# Side-chain replacements in a minibinder against RadC

The target was the DNA repair protein RadC from Bacillota.

Target sequence: MPKKNDFKLDVVSVRLVKDAPIYSEHTFNNPADIAAVMGDCMCQFDREVVCVVNLRSDLKPINVHFASVGSLNEAMAHPRELFKSSILSNAASMMLIHCHRGKGMLTS

Starting binder sequence: SLIQPHRLRSGPVLELELLYDPARKTVAVLIPLEGISESELEEVRRIVRRAVRDFKREVEEAERQ

Computed backbone of the complex, before any changes:
Amino acid sequence: MPKKNDFKLDVVSVRLVKDAPIYSEHTFNNPADIAAVMGDCMCQFDREVVCVVNLRSDLKPINVHFASVGSLNEAMAHPRELFKSSILSNAASMMLIHCHRGKGMLTS
Amino acid sequence: SLIQPHRLRSGPVLELELLYDPARKTVAVLIPLEGISESELEEVRRIVRRAVRDFKREVEEAERQ
Repeated sequence: MPKKNDFKLDVVSVRLVKDAPIYSEHTFNNPADIAAVMGDCMCQFDREVVCVVNLRSDLKPINVHFASVGSLNEAMAHPRELFKSSILSNAASMMLIHCHRGKGMLTS
Repeated sequence: SLIQPHRLRSGPVLELELLYDPARKTVAVLIPLEGISESELEEVRRIVRRAVRDFKREVEEAERQ
């Protein structure tokens, strides 16, 4: 007689896992304020950063996902990876934010 | 200011709002997700790459002067 467990189909769960939050002295309840808060945070990194801020239908933020550390070209090469957090968040829209490290950032 | 907020168009009519912030060296693109097609996502990619390229050029030219 065949055994009850002769065949297997794995069952998985899909969810977002929280990391350390971003704190701000300024409100971020609209896209312009969100861009300013994220720009302040991202300009402190020692490299180029791309992030996704997932938004509600009223344009208030749900969460942020750092999609790439480094190249924007790498982030844009995989749009499904870029939007994965947006899908899981049921976001109505998202902000794609890039911080550029220019030549004038070099100091001795 | 060398760079200001503006909208970029993609065909037939896909307009994205962009926010440039030279002080923070950032560019942000607001992308609607409801009803967006795969071809429109490809256009979003092109718009973003162009906006970032133009922004980097403007920032680097301003700092050279």

All structures and binding changes described here were computed, not observed experimentally.

## Arginine 24 to glutamate, isoleucine 31 to alanine and leucine 33 to proline

Together, these binder replacements were predicted to weaken binding greatly, and the variant could not be placed reliably on the target. Originally, Arg24 formed a salt bridge with target Asp40, while Ile31 and Leu33 packed against target Met94. Glutamate probably repelled the aspartate, alanine offered less nonpolar surface, and proline, lacking an amide hydrogen, may have disrupted backbone pairing with target Ala92.

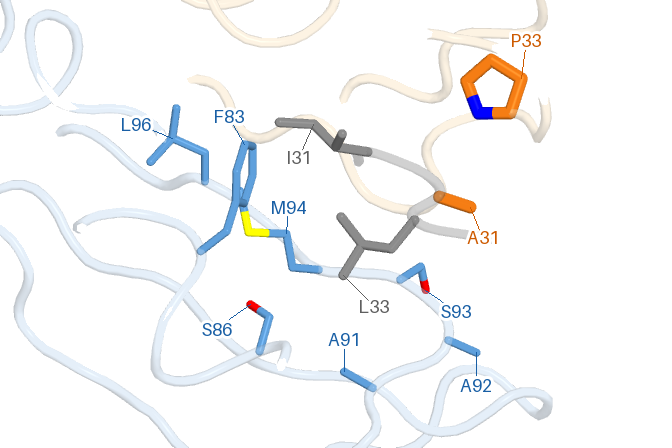
Leucine 33 to proline and isoleucine 31 to alanine, overlaid on the earlier pose near target Ala92 and Met94, with old side chains gray, new ones orange and target residues blue. Here and below, any dashes link polar atoms that lie close in one sampled model; some don't hold up in repeat predictions, and the text doesn't count them.

## Lysine 25 to glutamine

Predicted binding remained about that of the starting design. Glutamine lost lysine's packing against target His100 but kept the backbone hydrogen bond to it, suggesting that the lysine side chain contributed little.

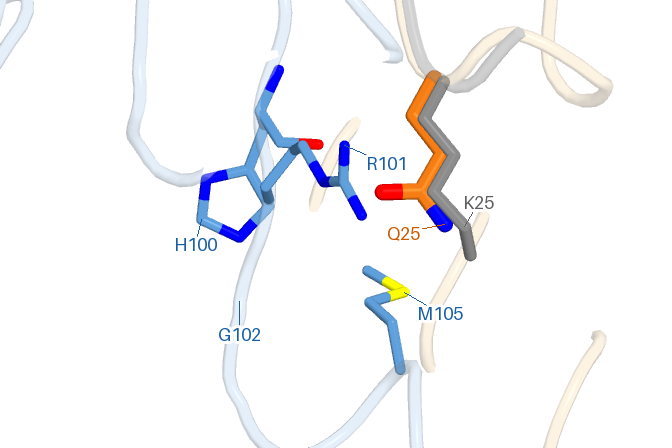
Lysine 25 to glutamine, beside target His100, Arg101 and Gly102.

## Valine 29 to arginine

This replacement alone was predicted to weaken binding severely. Val29, in the binder's third strand, had paired with the backbone of target Leu96. No dependable complex emerged with arginine, whose charge may have been poorly accommodated beside that nonpolar residue.

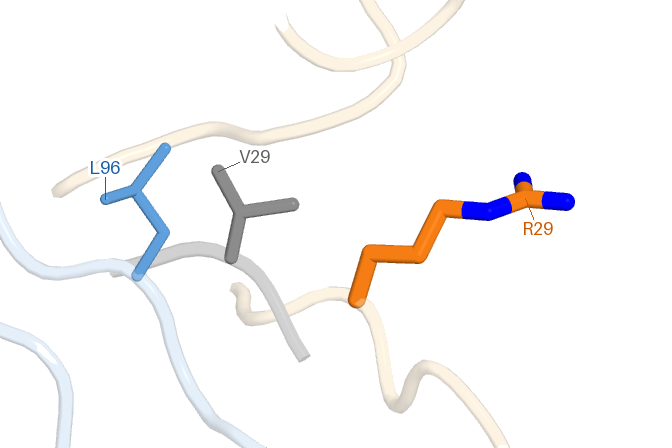
Valine 29 to arginine, beside target Leu96.

## Leucine 19 to methionine

Methionine made no appreciable difference to predicted binding. Like leucine, it reached from the second strand to target Pro31, so one nonpolar side chain apparently stood in for the other.

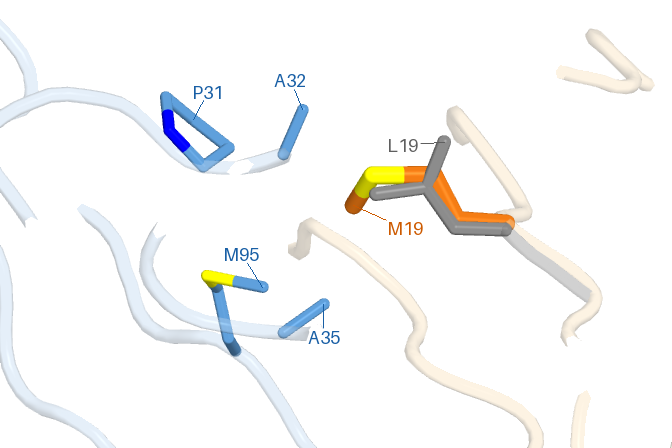
Leucine 19 to methionine, near target Pro31, Ala32 and Ala35.

## Arginine 24 to glycine and leucine 33 to proline

These two loop replacements were predicted to weaken binding greatly, leaving the bound arrangement uncertain. Glycine could not bridge to target Asp40, and proline again threatened the backbone bond to target Ala92. Retaining Ile31 was not enough to prevent the loss.

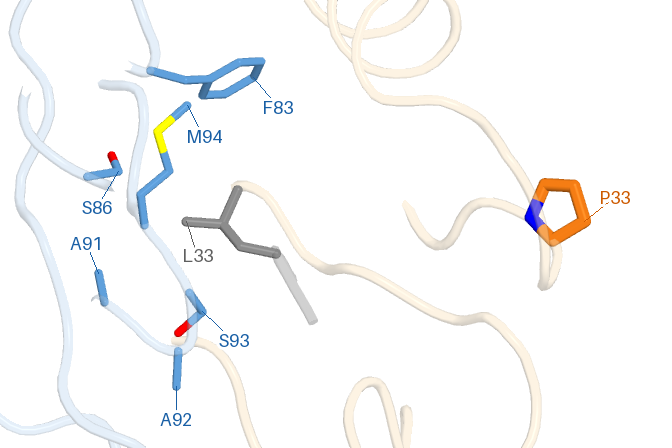
Leucine 33 to proline, overlaid on the earlier pose near target Ala92, Ser93 and Met94.

## Arginine 24 to alanine and valine 48 to proline

Binding was predicted to weaken with this pair, for which no reliable structure was obtained. Alanine removed the charge facing target Asp40. Proline may also have distorted the binder's helix where Val48 had rested against target Met76 and Leu96.

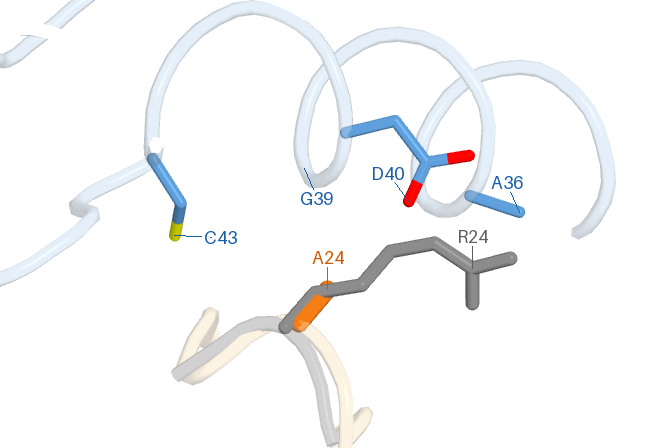
Arginine 24 to alanine, near target Ala36, Gly39 and Asp40.

## Leucine 19 to valine, arginine 49 to lysine and glutamate 60 to glutamine

The three replacements left predicted binding essentially unchanged. The shorter Val19 no longer reached target Pro31, Lys49 left target Met76 and only grazed target Asn73, and Gln60 lost the hydrogen bond to target His100. These contacts appeared dispensable, and the starting sequence remained the best design so far.

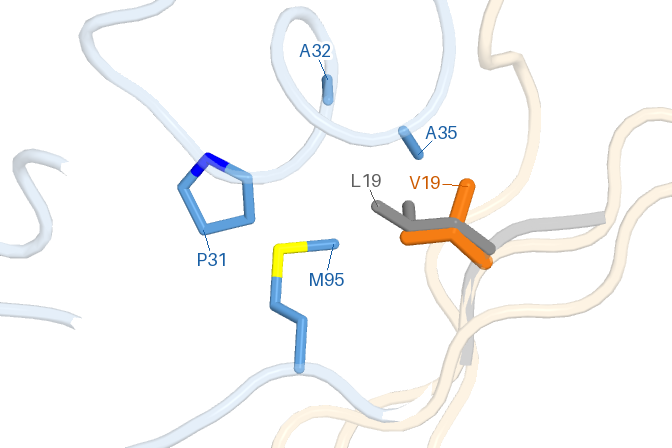
Leucine 19 to valine, near target Pro31 and Met95.

## Alanine 28 to tryptophan and arginine 64 to alanine

This pair was predicted to strengthen binding, and both replacements were carried forward. Ala28 had touched only target Ile97, whereas the broad tryptophan ring also covered target Pro31, Ala32, Ala35 and Met95, as binder Leu19 lost its contact with that proline. Arg64 had lacked a stable partner, and Ala64 merely brushed target Lys103. Burial of the nonpolar patch was a plausible explanation, but this variant did not separate the two replacements.

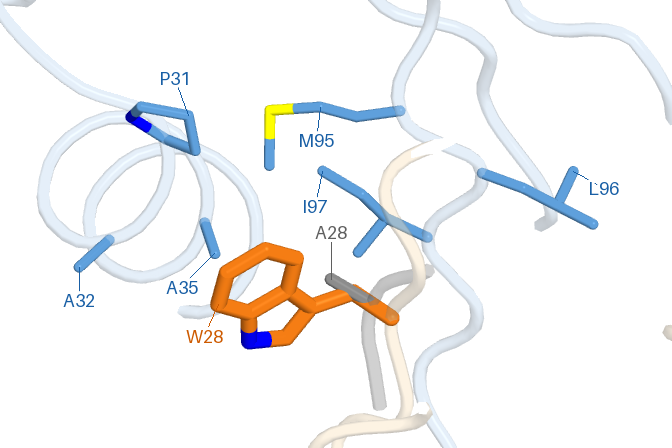
Alanine 28 to tryptophan, among target Pro31, Ala35, Met95 and Ile97.

## Lysine 25 to glutamate, valine 29 to tyrosine and glutamate 38 to proline

Binding was predicted to strengthen further, so all three entered the best design so far. Glu25 kept its backbone bond to target His100 and gained a salt bridge with target Arg101. Tyr29 preserved valine's backbone pairing and packing with target Leu96. Pro38 gave up a salt bridge to target Arg80, while binder Leu33 and Val44 gained contact with target Phe83, and binder Leu41 with target Ile87. Either the new charge pair or the added packing could have contributed.

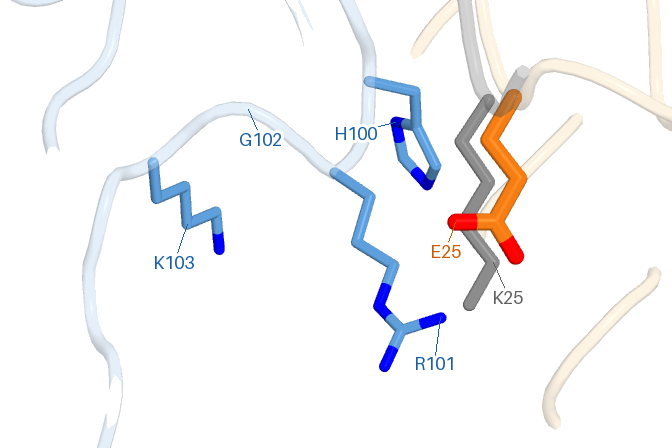
Lysine 25 to glutamate, beside target His100, Arg101 and Gly102.

## Tryptophan 28 to isoleucine and leucine 33 to aspartate

Against the new best design so far, this pair was predicted to weaken binding sharply, and it gave no trustworthy complex. Aspartate put a charge where leucine had lain against target Phe83 and Met94, probably a costly place to bury one. Isoleucine also offered less surface than tryptophan to the patch around target Met95.

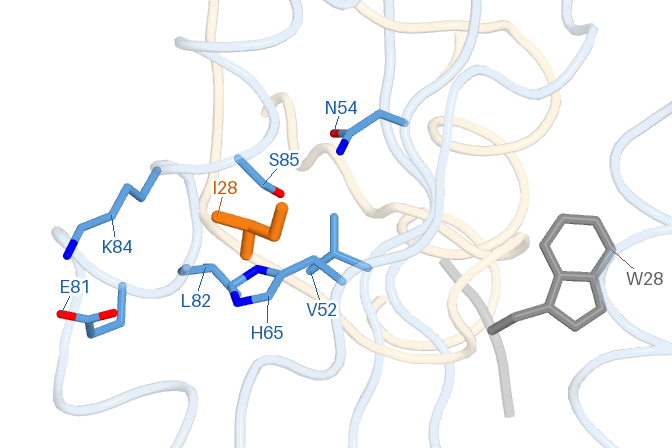
Tryptophan 28 to isoleucine, overlaid on the earlier pose, with target Val52, His65 and Leu82 among the residues drawn.

## Arginine 24 to leucine and arginine 49 to valine

Replacing both arginines was predicted to weaken binding. Leu24 lay against target Ala36 and Gly39 but could form neither the salt bridge to target Asp40 nor the hydrogen bond to the Ala36 backbone. Because Val49 still contacted target Met76, the lost polar interactions at position 24 were the likelier cause.

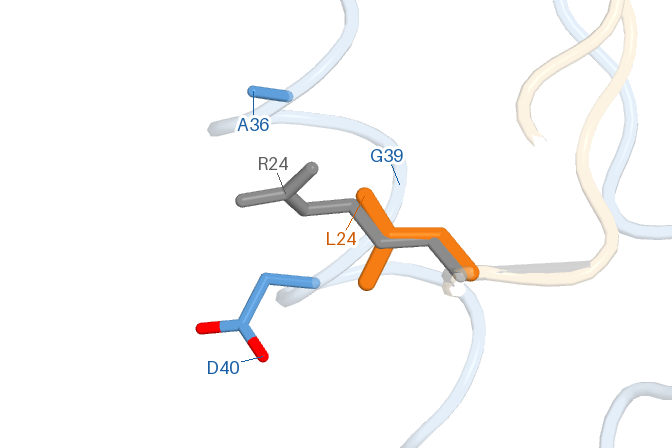
Arginine 24 to leucine, beside target Ala36, Gly39 and Asp40.

## Arginine 24 to asparagine, glutamate 25 to glutamine and glutamate 34 to isoleucine

In combination, these were predicted to weaken binding greatly. Asn24 made a hydrogen bond to target Asp40 in place of the salt bridge, and Gln25 lost the charge pair with target Arg101. Ile34 kept the backbone bond to target Ala92 and added packing there. Removing two salt bridges, along with some packing elsewhere against target Phe83 and Ile87, probably outweighed that addition.

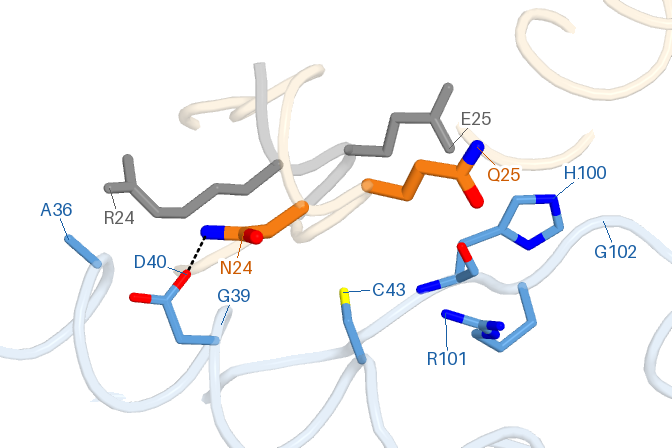
Glutamate 25 to glutamine and arginine 24 to asparagine, near target Asp40, His100 and Arg101.

## Threonine 26 to serine, leucine 33 to tyrosine and glutamate 34 to isoleucine

Predicted binding weakened severely, and the variant's position on the target was unresolved. Serine lacked the methyl group of Thr26, which had contacted target Gly39 and Cys99, and tyrosine may have been too bulky for leucine's site beside target Phe83 and Met94. The effect of Ile34 could not be separated from these.

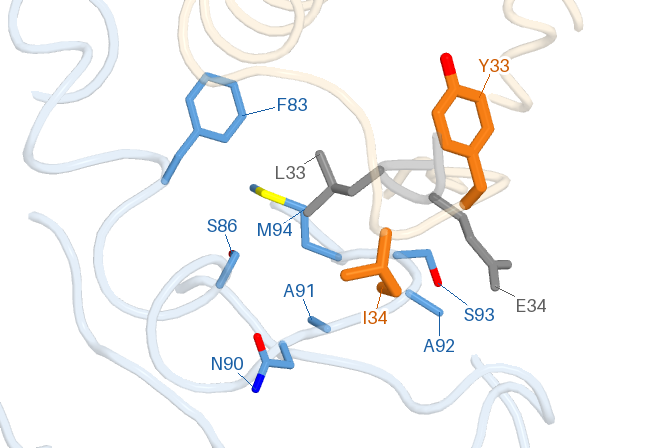
Glutamate 34 to isoleucine and leucine 33 to tyrosine, overlaid on the earlier pose near target Phe83, Ala92 and Met94.

## Valine 27 to tyrosine

This replacement alone was predicted to strengthen binding greatly, and it was carried forward. In the preceding best design so far, Val27 had engaged target His98 only through a backbone hydrogen bond. Tyrosine kept that bond and also packed against the histidine, suggesting that an aromatic ring covered it better than the short valine could. Nearby, binder Arg24 regained contact with target Gly39, and binder Thr26 lost contact with target Cys99.

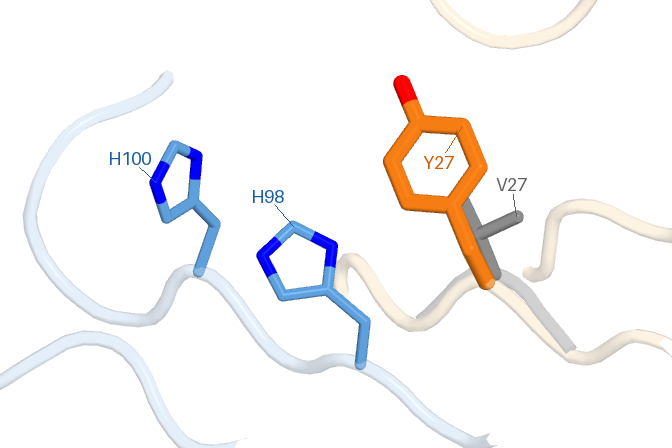
Valine 27 to tyrosine, beside target His98 and His100.

## Leucine 33 to phenylalanine and glutamate 63 to aspartate

Relative to the Tyr27 design, binding was predicted to weaken sharply, with no convincing bound structure. Glu63 had made no lasting target contact, which pointed to position 33. Phenylalanine is nonpolar, so the site beside target Phe83 and Met94 seemed sensitive to shape as well as polarity.

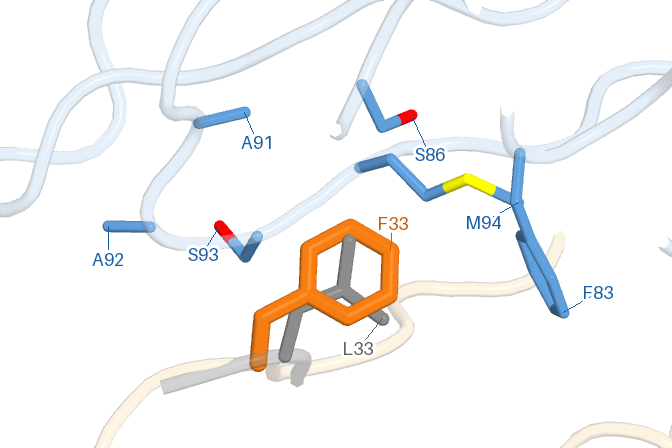
Leucine 33 to phenylalanine, near target Phe83, Ser86 and Met94.

## Leucine 33 to asparagine and arginine 49 to methionine

These replacements were also predicted to weaken binding greatly. Asn33 formed hydrogen bonds to target Ser86 and the backbone of target Ala91, but lost leucine's packing against target Phe83 and Met94. Met49 kept contact with target Met76 and reached target Pro79. Along the binder's helix, contact with target Phe83 passed from Leu41 and Val44 to Val48, and Arg45 approached the like-charged target Arg80. The new contacts apparently could not offset these disturbances.

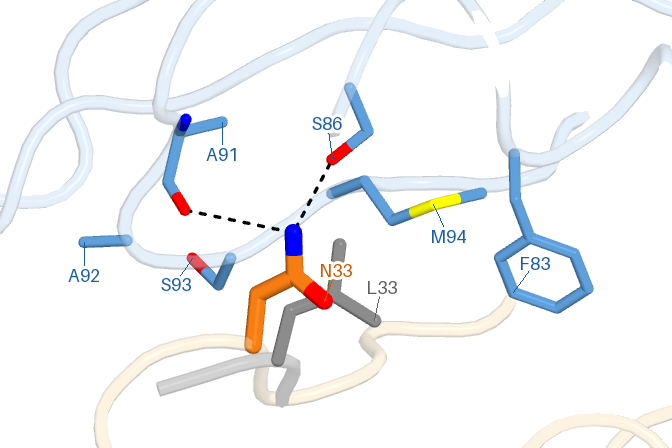
Leucine 33 to asparagine, near target Phe83, Ser86 and Ala91.

## Tryptophan 28 to alanine

Restoring alanine had little effect on predicted binding, and the best design so far kept its tryptophan. Ala28 only skimmed target Ala35, Met95, Leu96 and Ile97, and the contacts did not explain why losing the ring's packing cost so little. Tryptophan thus seemed unnecessary in this background, which cautioned against crediting it alone with the earlier gain.

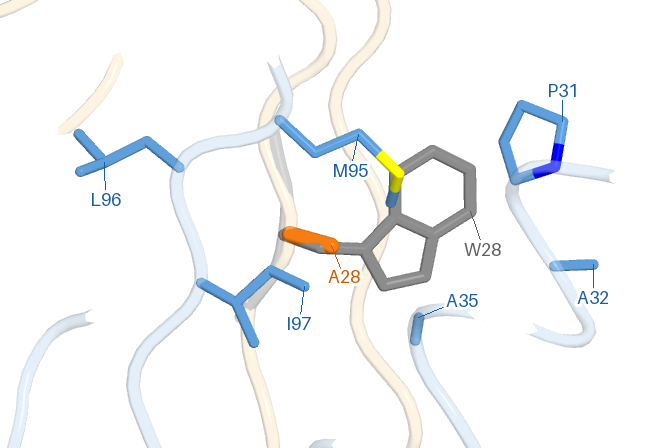
Tryptophan 28 to alanine, among target Pro31, Ala35, Met95 and Ile97.

## The best design and what the predictions favored

The best design overall was the variant that introduced valine 27 to tyrosine, predicted to bind far more strongly than the start. It also carried lysine 25 to glutamate, alanine 28 to tryptophan, valine 29 to tyrosine, glutamate 38 to proline and arginine 64 to alanine.

Final binder sequence: SLIQPHRLRSGPVLELELLYDPARETYWYLIPLEGISPSELEEVRRIVRRAVRDFKREVEEAEAQ

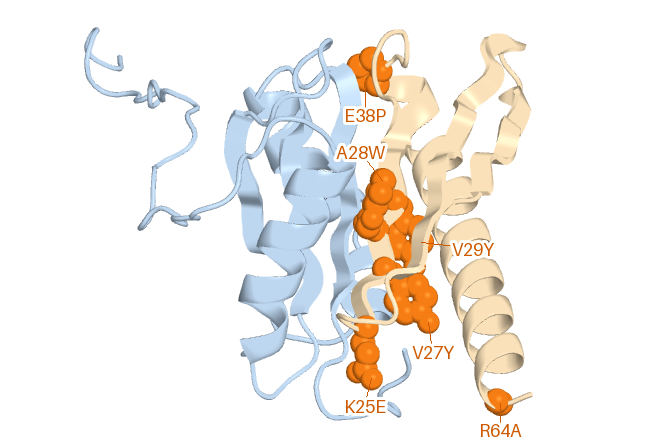
The final complex, with the target pale blue, the binder pale orange and side chains that differ from the start as orange spheres.

The predictions favored a binder whose third strand and following loop paired with the target backbone from Ala92 to His100. Alongside, the binder's helix laid nonpolar residues at positions 41, 44, 48 and 52 against target Leu72, Met76, Phe83 and Ile87. The clearest side-chain preference was tyrosine at 27, against target His98. Arginine at 24 suited target Asp40, and glutamate at 25 may have suited target Arg101, although that salt bridge was absent from the final model. Position 29 accepted valine or tyrosine, while 19, 28, 49 and 60 tolerated some change.

The predictions disfavored arginine at 29, loss of the positive charge at 24 and, less certainly, proline at 48. They consistently favored keeping leucine at 33, against target Phe83 and Met94: although it was never replaced alone, every variant with proline or a charged, polar or aromatic residue there was predicted to bind far more weakly.